# Designing a minibinder against a Clostridium MarR regulator

The starting design is an 89-residue minibinder that lays its third helix across the target, a MarR-family DNA-binding transcriptional regulator from Clostridium. Its second helix and two loops add contacts. All structures and outcomes here are computed, not measured.

Target sequence: MEISDELYETYSELIKIKGECSCKLIDELNMSELTLRQIEYIKKFDRCDYVTTSELAKILELSKPSVTEMIKKFIKLECIYKQKCNEDGRVYYLHLTEKGRCIARFEELTVRKLVDRILDSLEEDEIKTLISLLSKIK

Starting binder: MSEYKKIYDEVIDEVIELAKLSNTEPIVEPQKKDTEEFKKEHGDDYMPKQEVKARLTVMRAIVKLFGDKNPELTKKILKKIDKALDLLN

Predicted structure:
């Protein structure tokens, strides 16, 4: 077997581990209900503290009607919830749920699963060598 | 305290224990810390049902992803999570 073929097969096994984790997360979090654009909006929301509807519209550069429809969908999917302001009953703050945060950080979770598998499979010296070798690929 | 909240509190401890066995503790630790601090400030009814359901959903995902080394504990935790989610529906 050529070295390039062996490297291809080895790397493909790592991709399969990450892909299996991705499939499980997509299923558990009902992520198939979301468009790629909506996931990007959740990621932008994750960079904020809690916000009003108007503030979220500004952050996402969406019209107020568009963000209102999106909020209805995200509440239905349990990605966000509303909190009524105690001092001003007309004001609601929008919060990401832990589900919403998990969706926003989806890629980090899949990478952490791959790292967990590496930590379970290799000795400490081998891990240090792996880090050194991977760091050369820029 | 409602039955689903009792299960939620119990499951957090068990998920943290599972995370220690799989070196995923940092992923779970912030969840428990937030809950305990919020209870101290606001009591048992501080967290809306939607957030509890969302946290249980995430914990189920984490347990399914990281629980393969401890199948008996994983099975026990998943039963509790599913019961709590049923009570929330």
């Amino acid at each position: 077997m050529e070295i390039s073929d062996e490297l291809y097969e080895t790397y493909s096994e790592l991709i399969k581990i990450k892909g299996e984790c991705s499939c499980k997360l997509i299923d558990e979090l009902n992520m198939s209900e979301l468009t790629l654009r909506q996931i990007e909006y959740i990621k932008k929301f994750d960079r904020c503290d809690y916000v009003t509807t108007s503030e979220l519209a500004k952050i996402l550069e969406l019209s107020k009607p568009s963000v209102t429809e999106m909020i209805k969908k995200f509440i239905k999917l349990e990605c966000i919830y509303k909190q009524k302001c105690n001092e001003d009953g007309r004001v609601y703050y929008l919060h990401l749920t832990e589900k919403g945060r998990c969706i926003a950080r989806f890629e980090e979770l899949t990478v952490r699963k791959l790292v967990d598998r590496i930590l379970d499979s290799l000795e400490e010296d081998e891990i240090k060598t792996l880090i050194s070798l991977l760091s050369k690929i820029k | 305290m409602s039955e689903y909240k009792k299960i939620y509190d119990e499951v957090i401890d068990e998920v943290i224990e599972l995370a220690k066995l799989s070196n995923t503790e940092p992923i779970v630790e912030p969840q428990k810390k937030d809950t305990e601090e919020f209870k101290k400030e606001h009591g048992d009814d501080y967290m809306p049902k939607q957030e509890v359901k969302a946290r249980l959903t995430v914990m189920r995902a984490i347990v399914k992803l990281f629980g393969d080394k401890n199948p008996e504990l994983t099975k026990k935790i998943l039963k509790k999570i599913d019961k709590a989610l049923d009570l929330l529906n």

Each variant is made from, and compared with, the best design so far, called the parent sequence.

1. With I27L and P48G, does the binder hold the target any differently? Yes, its predicted hold is far weaker. In the parent, Ile27 in helix 2 rests against target Leu109 and Arg112, and loop residue Pro48 against target Tyr81. The variant cannot be placed reliably, perhaps because leucine fits differently or glycine loosens the loop.

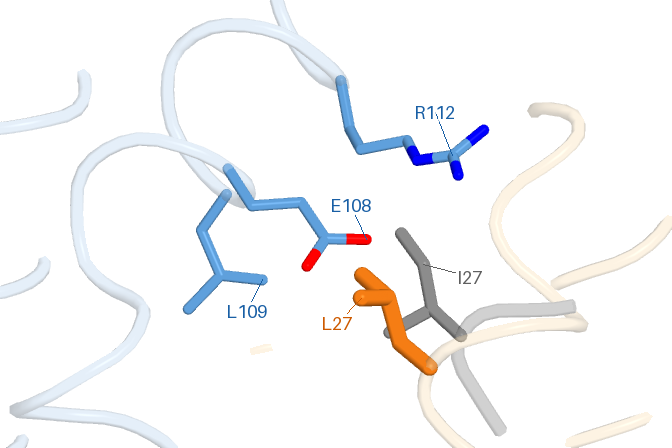
I27L beside target Leu109 and Arg112, with the old side chain gray, the new one orange and target residues blue. These views use one predicted model apiece and draw its polar contacts as dashes; the discussion ignores those that don't recur across predictions.

2. Is E51L with K69E favourable for binding? It is predicted to be strongly unfavourable. Glu51 in helix 3 hydrogen-bonds to the backbone of target Glu98, while loop residue Lys69 pairs with target Asp120. Leucine cannot make that bond and glutamate may repel Asp120, but no dependable complex emerges to check.

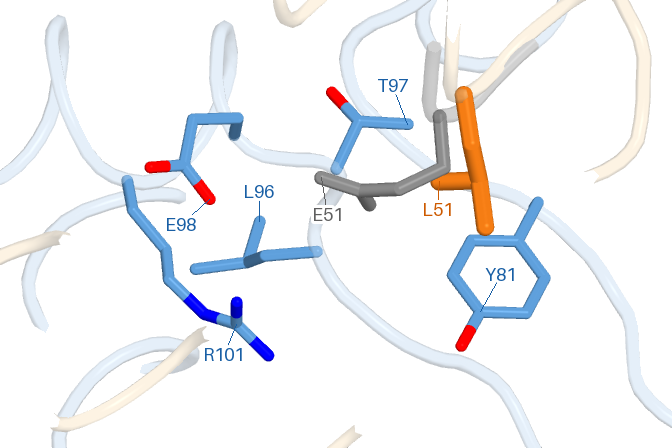
E51L near target Tyr81, Thr97, Glu98 and Arg101.

3. How does predicted affinity respond to A54E and L65K? It falls sharply. On helix 3, Ala54 sits against target Thr97 and Lys99, and Leu65 against target Cys21, Lys24 and Leu25. Long, charged side chains may fit these sites poorly, though the variant's placement is uncertain.

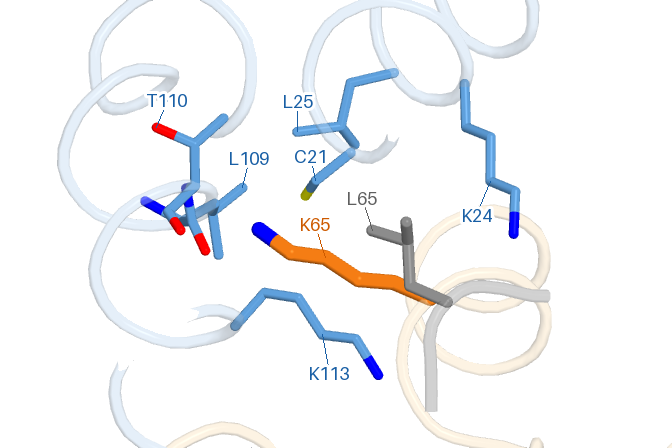
L65K laid onto the parent's pose, near target Cys21, Lys24 and Leu25.

4. Do P48M and N70D hurt or help binding? They hurt, in the prediction. Both lie in loops, and position 70 makes no lasting contact either way. Met48 gives up target Tyr81, and binder Glu51 loses its packing and backbone hydrogen bond. New bonds from binder Asn23 to target Asp116 and Asp120 apparently fail to compensate.

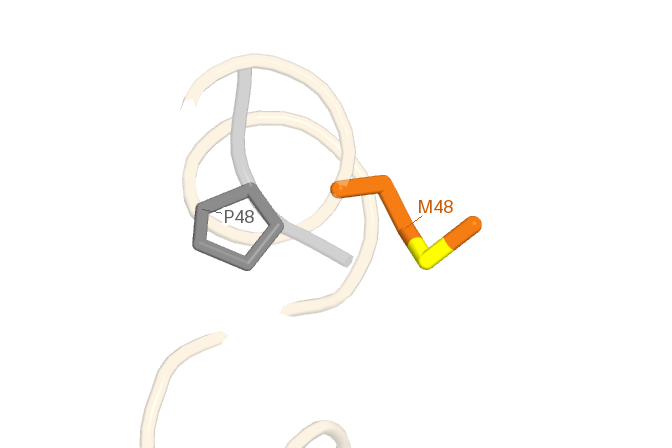
P48M with the old binder laid onto the new pose and no target residue close enough to draw.

5. Would K53A and R60E alter the binder's grip? Yes, the modelled grip is much poorer, with no convincing placement. Helix 3 gives up two salt bridges, from Lys53 to target Glu78 and from Arg60 to target Glu28. Both acids plausibly prefer positive partners, though the two changes cannot be separated.

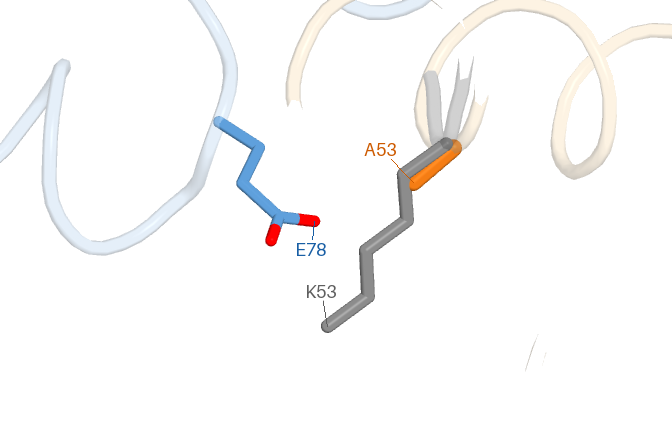
K53A laid onto the parent's pose, beside target Glu78.

6. Are S2T and K79E favourable or unfavourable? Neither; the prediction looks neutral. Position 2, in a loop, and position 79, in helix 4, have no consistent contact with the target before or after, which probably explains why even a charge reversal is tolerated.

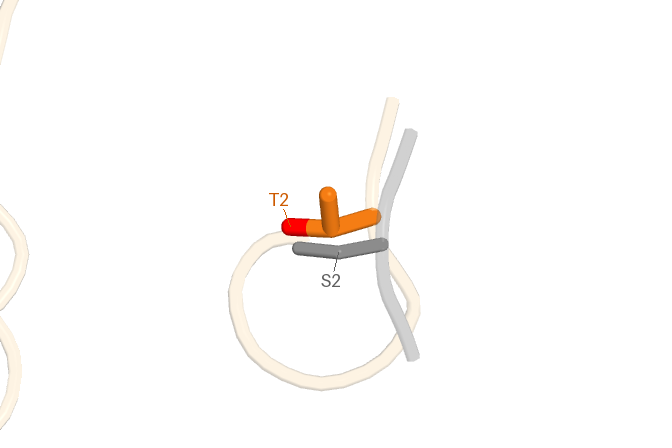
S2T, with no target residue near enough to show.

7. What happens to predicted affinity with Q31K and A54G? It drops steeply, and the binder's position becomes uncertain. Gln31 in helix 2 originally meets target Glu98, which might seem to welcome lysine. Glycine, however, removes the methyl group facing target Thr97 and Lys99 and may destabilize helix 3.

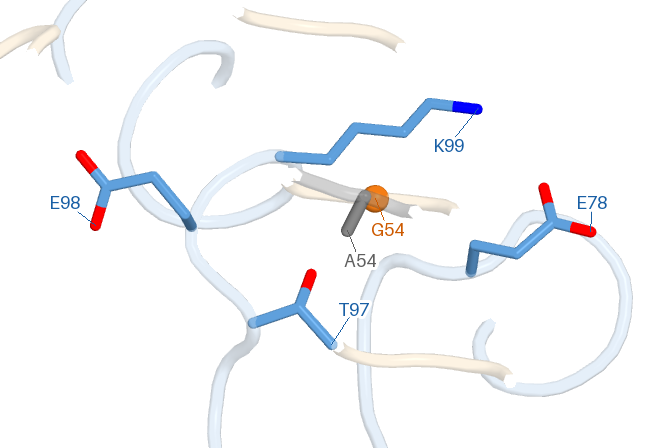
A54G near target Thr97, Glu98 and Lys99.

8. Does combining R60I and L65A help or hurt? It hurts predicted binding badly, leaving no trustworthy complex. Isoleucine cannot form the salt bridge to target Glu28, and alanine is probably too short to cover target Cys21, Lys24 and Leu25. Either loss could be responsible.

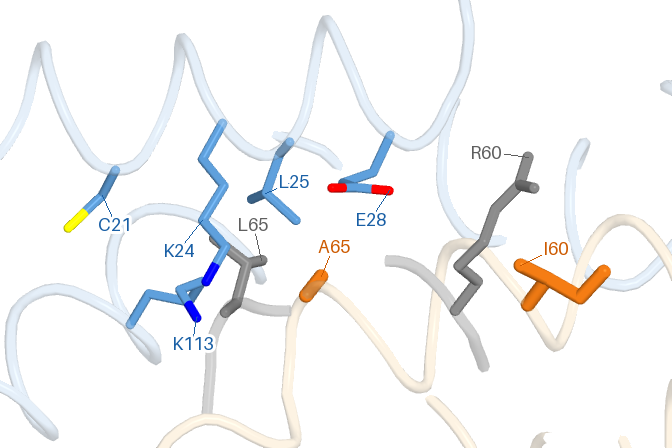
L65A and R60I near target Cys21, Lys24, Leu25 and Glu28.

9. If we swap in L65D and D68L, does the binder hold on differently? Yes, it is expected to hold far less well. Aspartate puts a charge where Leu65 provides nonpolar packing, while loop residue Asp68 only grazes target Lys113. That makes position 65 the likelier cause, although the variant finds no reliable fit.

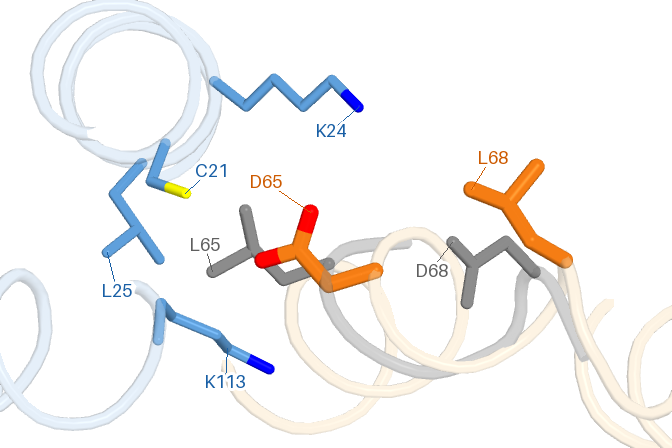
L65D and D68L near target Cys21, Lys24, Leu25 and Lys113.

10. Is P26D with A61V favourable or unfavourable? Strongly favourable, by prediction, and this variant becomes the parent sequence. In helix 2, Asp26 forms a salt bridge with target Arg112, where proline has no regular partner. In helix 3, Val61 keeps alanine's contact with target Glu28 and also reaches the hydrophobic Leu29. Binder Ser22 gains a hydrogen bond to target Asp116, though Ile27 leaves target Leu109. Both charge pairing and fuller packing may contribute.

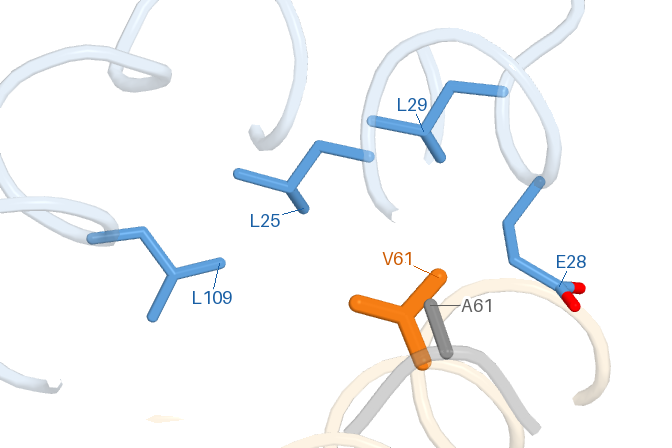
A61V near target Leu25, Glu28 and Leu29.

11. Which way does predicted affinity move with E51N and K53L? It falls a long way. The shorter Asn51 still touches target Tyr81 but loses Thr97 and the Glu98 backbone bond. Leu53 meets target Glu78 without a salt bridge. The binder shifts and its Asp26 parts from target Arg112, suggesting that the lost polar contacts help set its position.

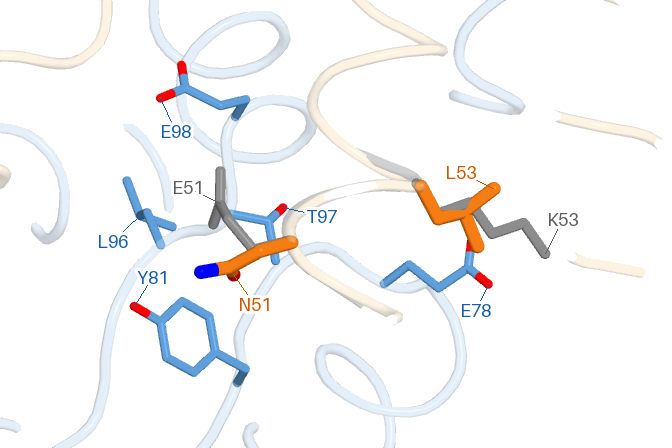
E51N and K53L near target Glu78, Tyr81, Thr97 and Glu98.

12. Do L65Y and K69I hurt or help? They hurt greatly in the model, which cannot place the binder with confidence. Tyrosine may be too bulky for leucine's site by target Cys21 and Leu25, and isoleucine cannot replace the salt bridges from Lys69 to target Asp116 and Asp120.

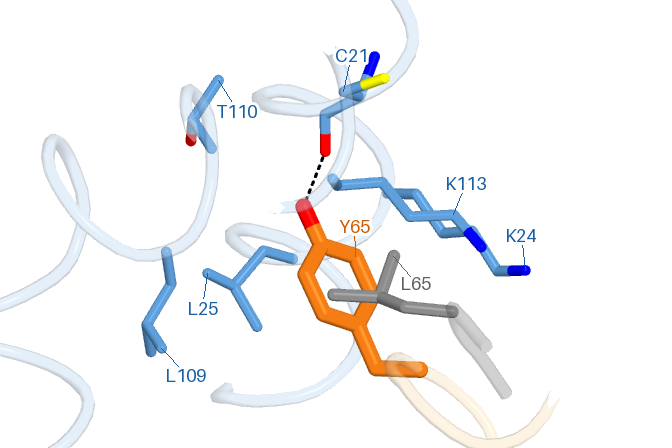
L65Y near target Cys21, Lys24, Leu25 and Lys113.

13. Does the binder's hold differ with T24V and Q50I? Yes, it is predicted to hold better, and both changes join the parent sequence. Each replaces a polar residue that only brushes the target with a branched, nonpolar one. Val24 in helix 2 lies against target Arg112, while Ile50 in helix 3 settles among target Glu78, Tyr81 and Thr97. Binder Ile27 also regains target Leu109. The added packing probably explains the gain.

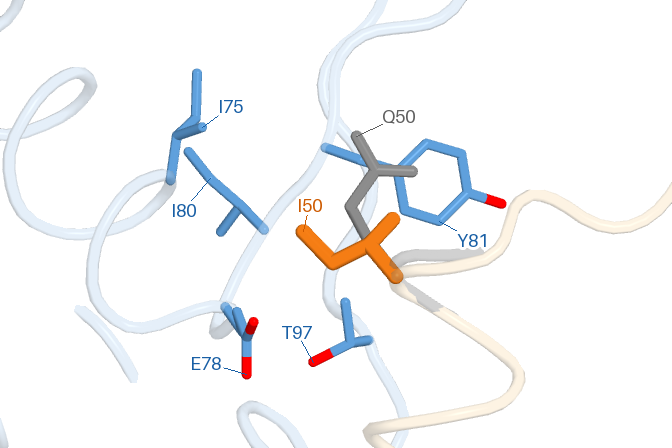
Q50I near target Glu78, Tyr81 and Thr97.

14. Are I27V and I62V favourable for binding? They look neutral in the prediction. Val27 only skims target Leu109 and Arg112, position 62 in helix 3 loses its faint touch on Leu109, and binder Ile50 leaves target Thr97. These contacts seem to tolerate trimming, but the parent sequence stays.

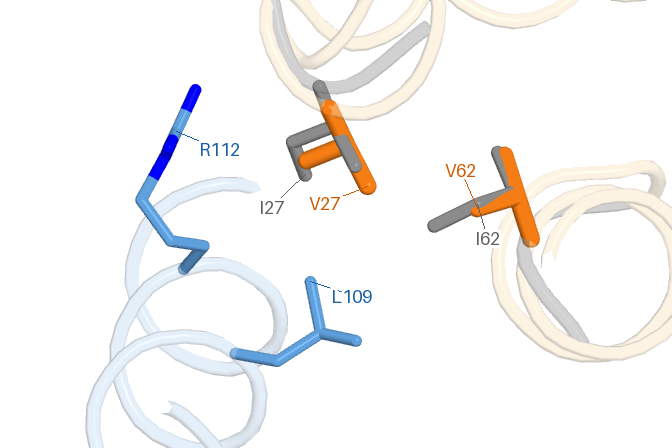
I27V and I62V near target Leu109 and Arg112.

15. What do V61A and F66H do to predicted affinity? They lower it greatly. Ala61 no longer reaches target Leu29. In helix 3, Phe66 spans target Arg112, Lys113 and Asp116, whereas the smaller, more polar histidine keeps only Lys113. Reduced packing at either site could account for the fall.

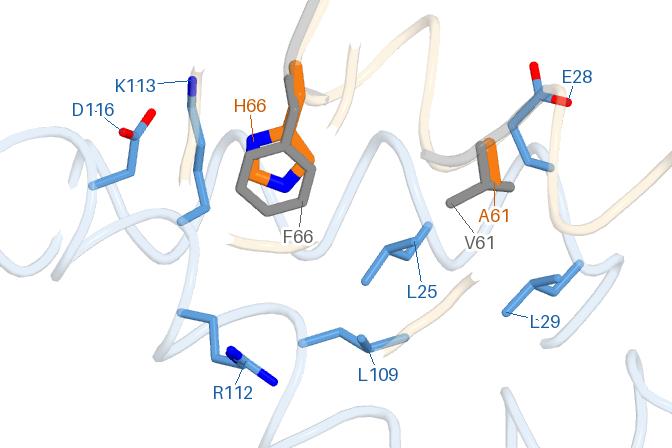
F66H and V61A near target Glu28, Leu29, Arg112, Lys113 and Asp116.

16. Is binding helped or hurt by V24D and K64T? Predicted binding suffers heavily, and no clear arrangement emerges. Aspartate could in principle pair with target Arg112, but it replaces valine's nonpolar contact there. Threonine, short and uncharged, cannot reproduce the salt bridge from Lys64 in helix 3 to target Glu28.

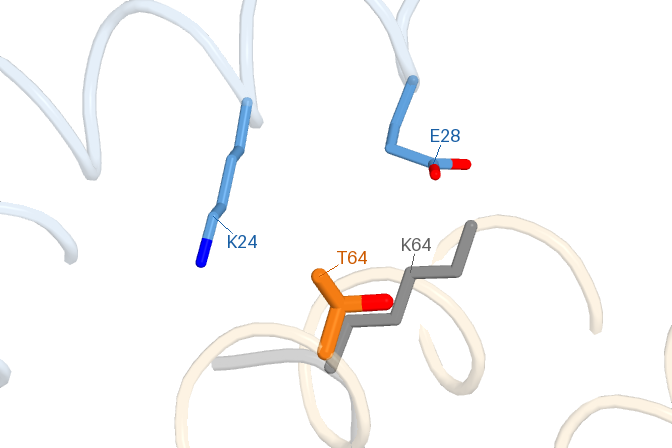
K64T near target Lys24 and Glu28.

17. With D26E and I50A, is the grip any different? Yes, the computed grip weakens. Glu26 keeps the salt bridge to target Arg112 but approaches the like-charged Glu108. Ala50 loses isoleucine's contacts with target Glu78, Tyr81 and Thr97, and binder Asn23 loses its backbone bond to Arg112. Repulsion and lost contacts may both matter.

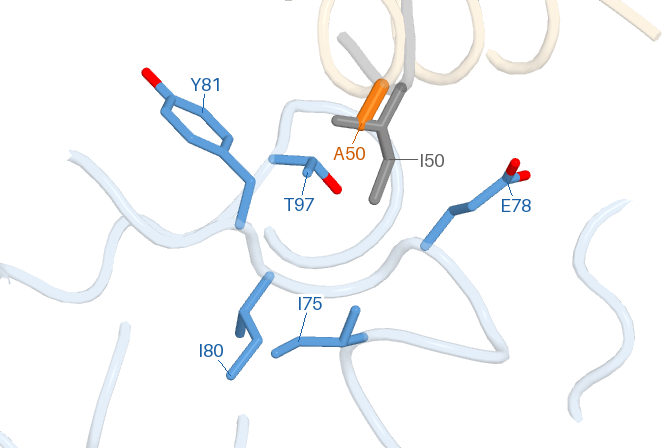
I50A near target Glu78, Tyr81 and Thr97.

18. Is P48Y with I50V favourable or unfavourable? Neither, as modelled, so the parent sequence stands. Binder Tyr48 and Glu51 lose contact with target Tyr81, and Val50 only just reaches Tyr81 and Thr97. Binder Met47 moves against the Tyr81 ring, which may offset these losses.

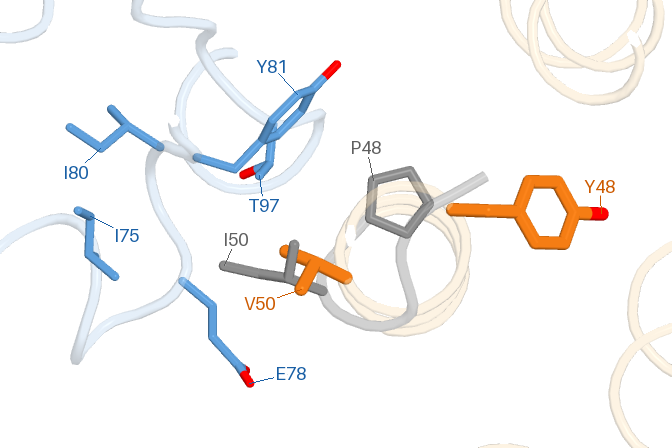
I50V and P48Y near target Glu78, Tyr81 and Thr97.

19. How does predicted affinity fare with E51I and F66E? It falls markedly. Ile51 keeps target Tyr81 but loses Thr97 and the Glu98 backbone bond. Glu66 trades aromatic packing for a salt bridge to target Lys113, close to the negative Asp116. The binder shifts, and its Asn23, Val24 and Asp26 all leave target Arg112, losses that the new contacts apparently cannot repay.

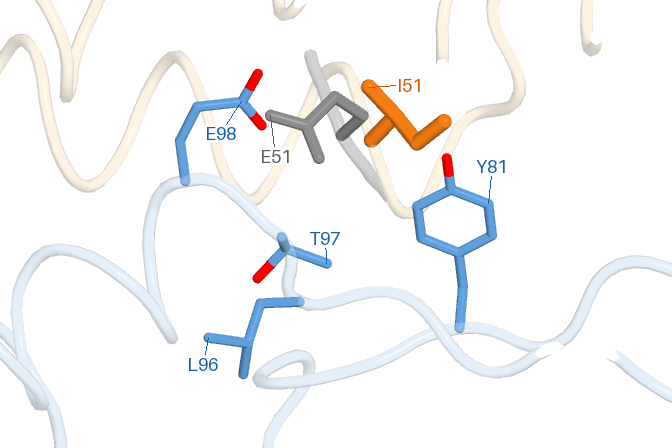
E51I near target Tyr81, Thr97 and Glu98.

The best design carries T24V, P26D, Q50I and A61V. Its interface is modelled with confidence, and it is predicted to bind far better than the start.

Final binder: MSEYKKIYDEVIDEVIELAKLSNVEDIVEPQKKDTEEFKKEHGDDYMPKIEVKARLTVMRVIVKLFGDKNPELTKKILKKIDKALDLLN

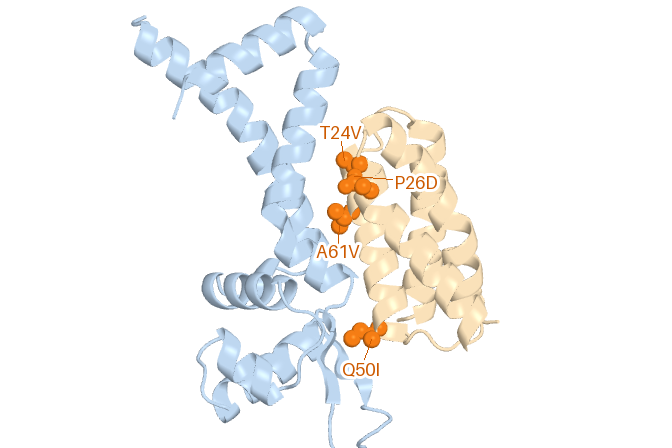
The final complex, with the target pale blue, the binder pale orange and side chains that differ from the start as orange spheres.

The predictions favor nonpolar side chains along helix 3: isoleucine or valine at 50 by target Tyr81, Val61 against target Leu29, Leu65 against target Cys21 and Leu25, and Phe66 across target Arg112, Lys113 and Asp116. They also favor keeping Ala54, and Glu51 with its bond to the target backbone. Binder Lys53, Arg60, Lys64 and Lys69 supply positive charge to target Glu78, Glu28, Asp116 and Asp120, while binder Val24 and Asp26 offer packing and negative charge to target Arg112.

Because the changes come in pairs, each position's role is an inference. With that caution, the predictions argue against removing these salt bridges, replacing Glu51 with a shorter or nonpolar residue, cutting positions 50 or 61 down to alanine, making position 66 polar, or giving position 65 a charged, tiny or bulky side chain.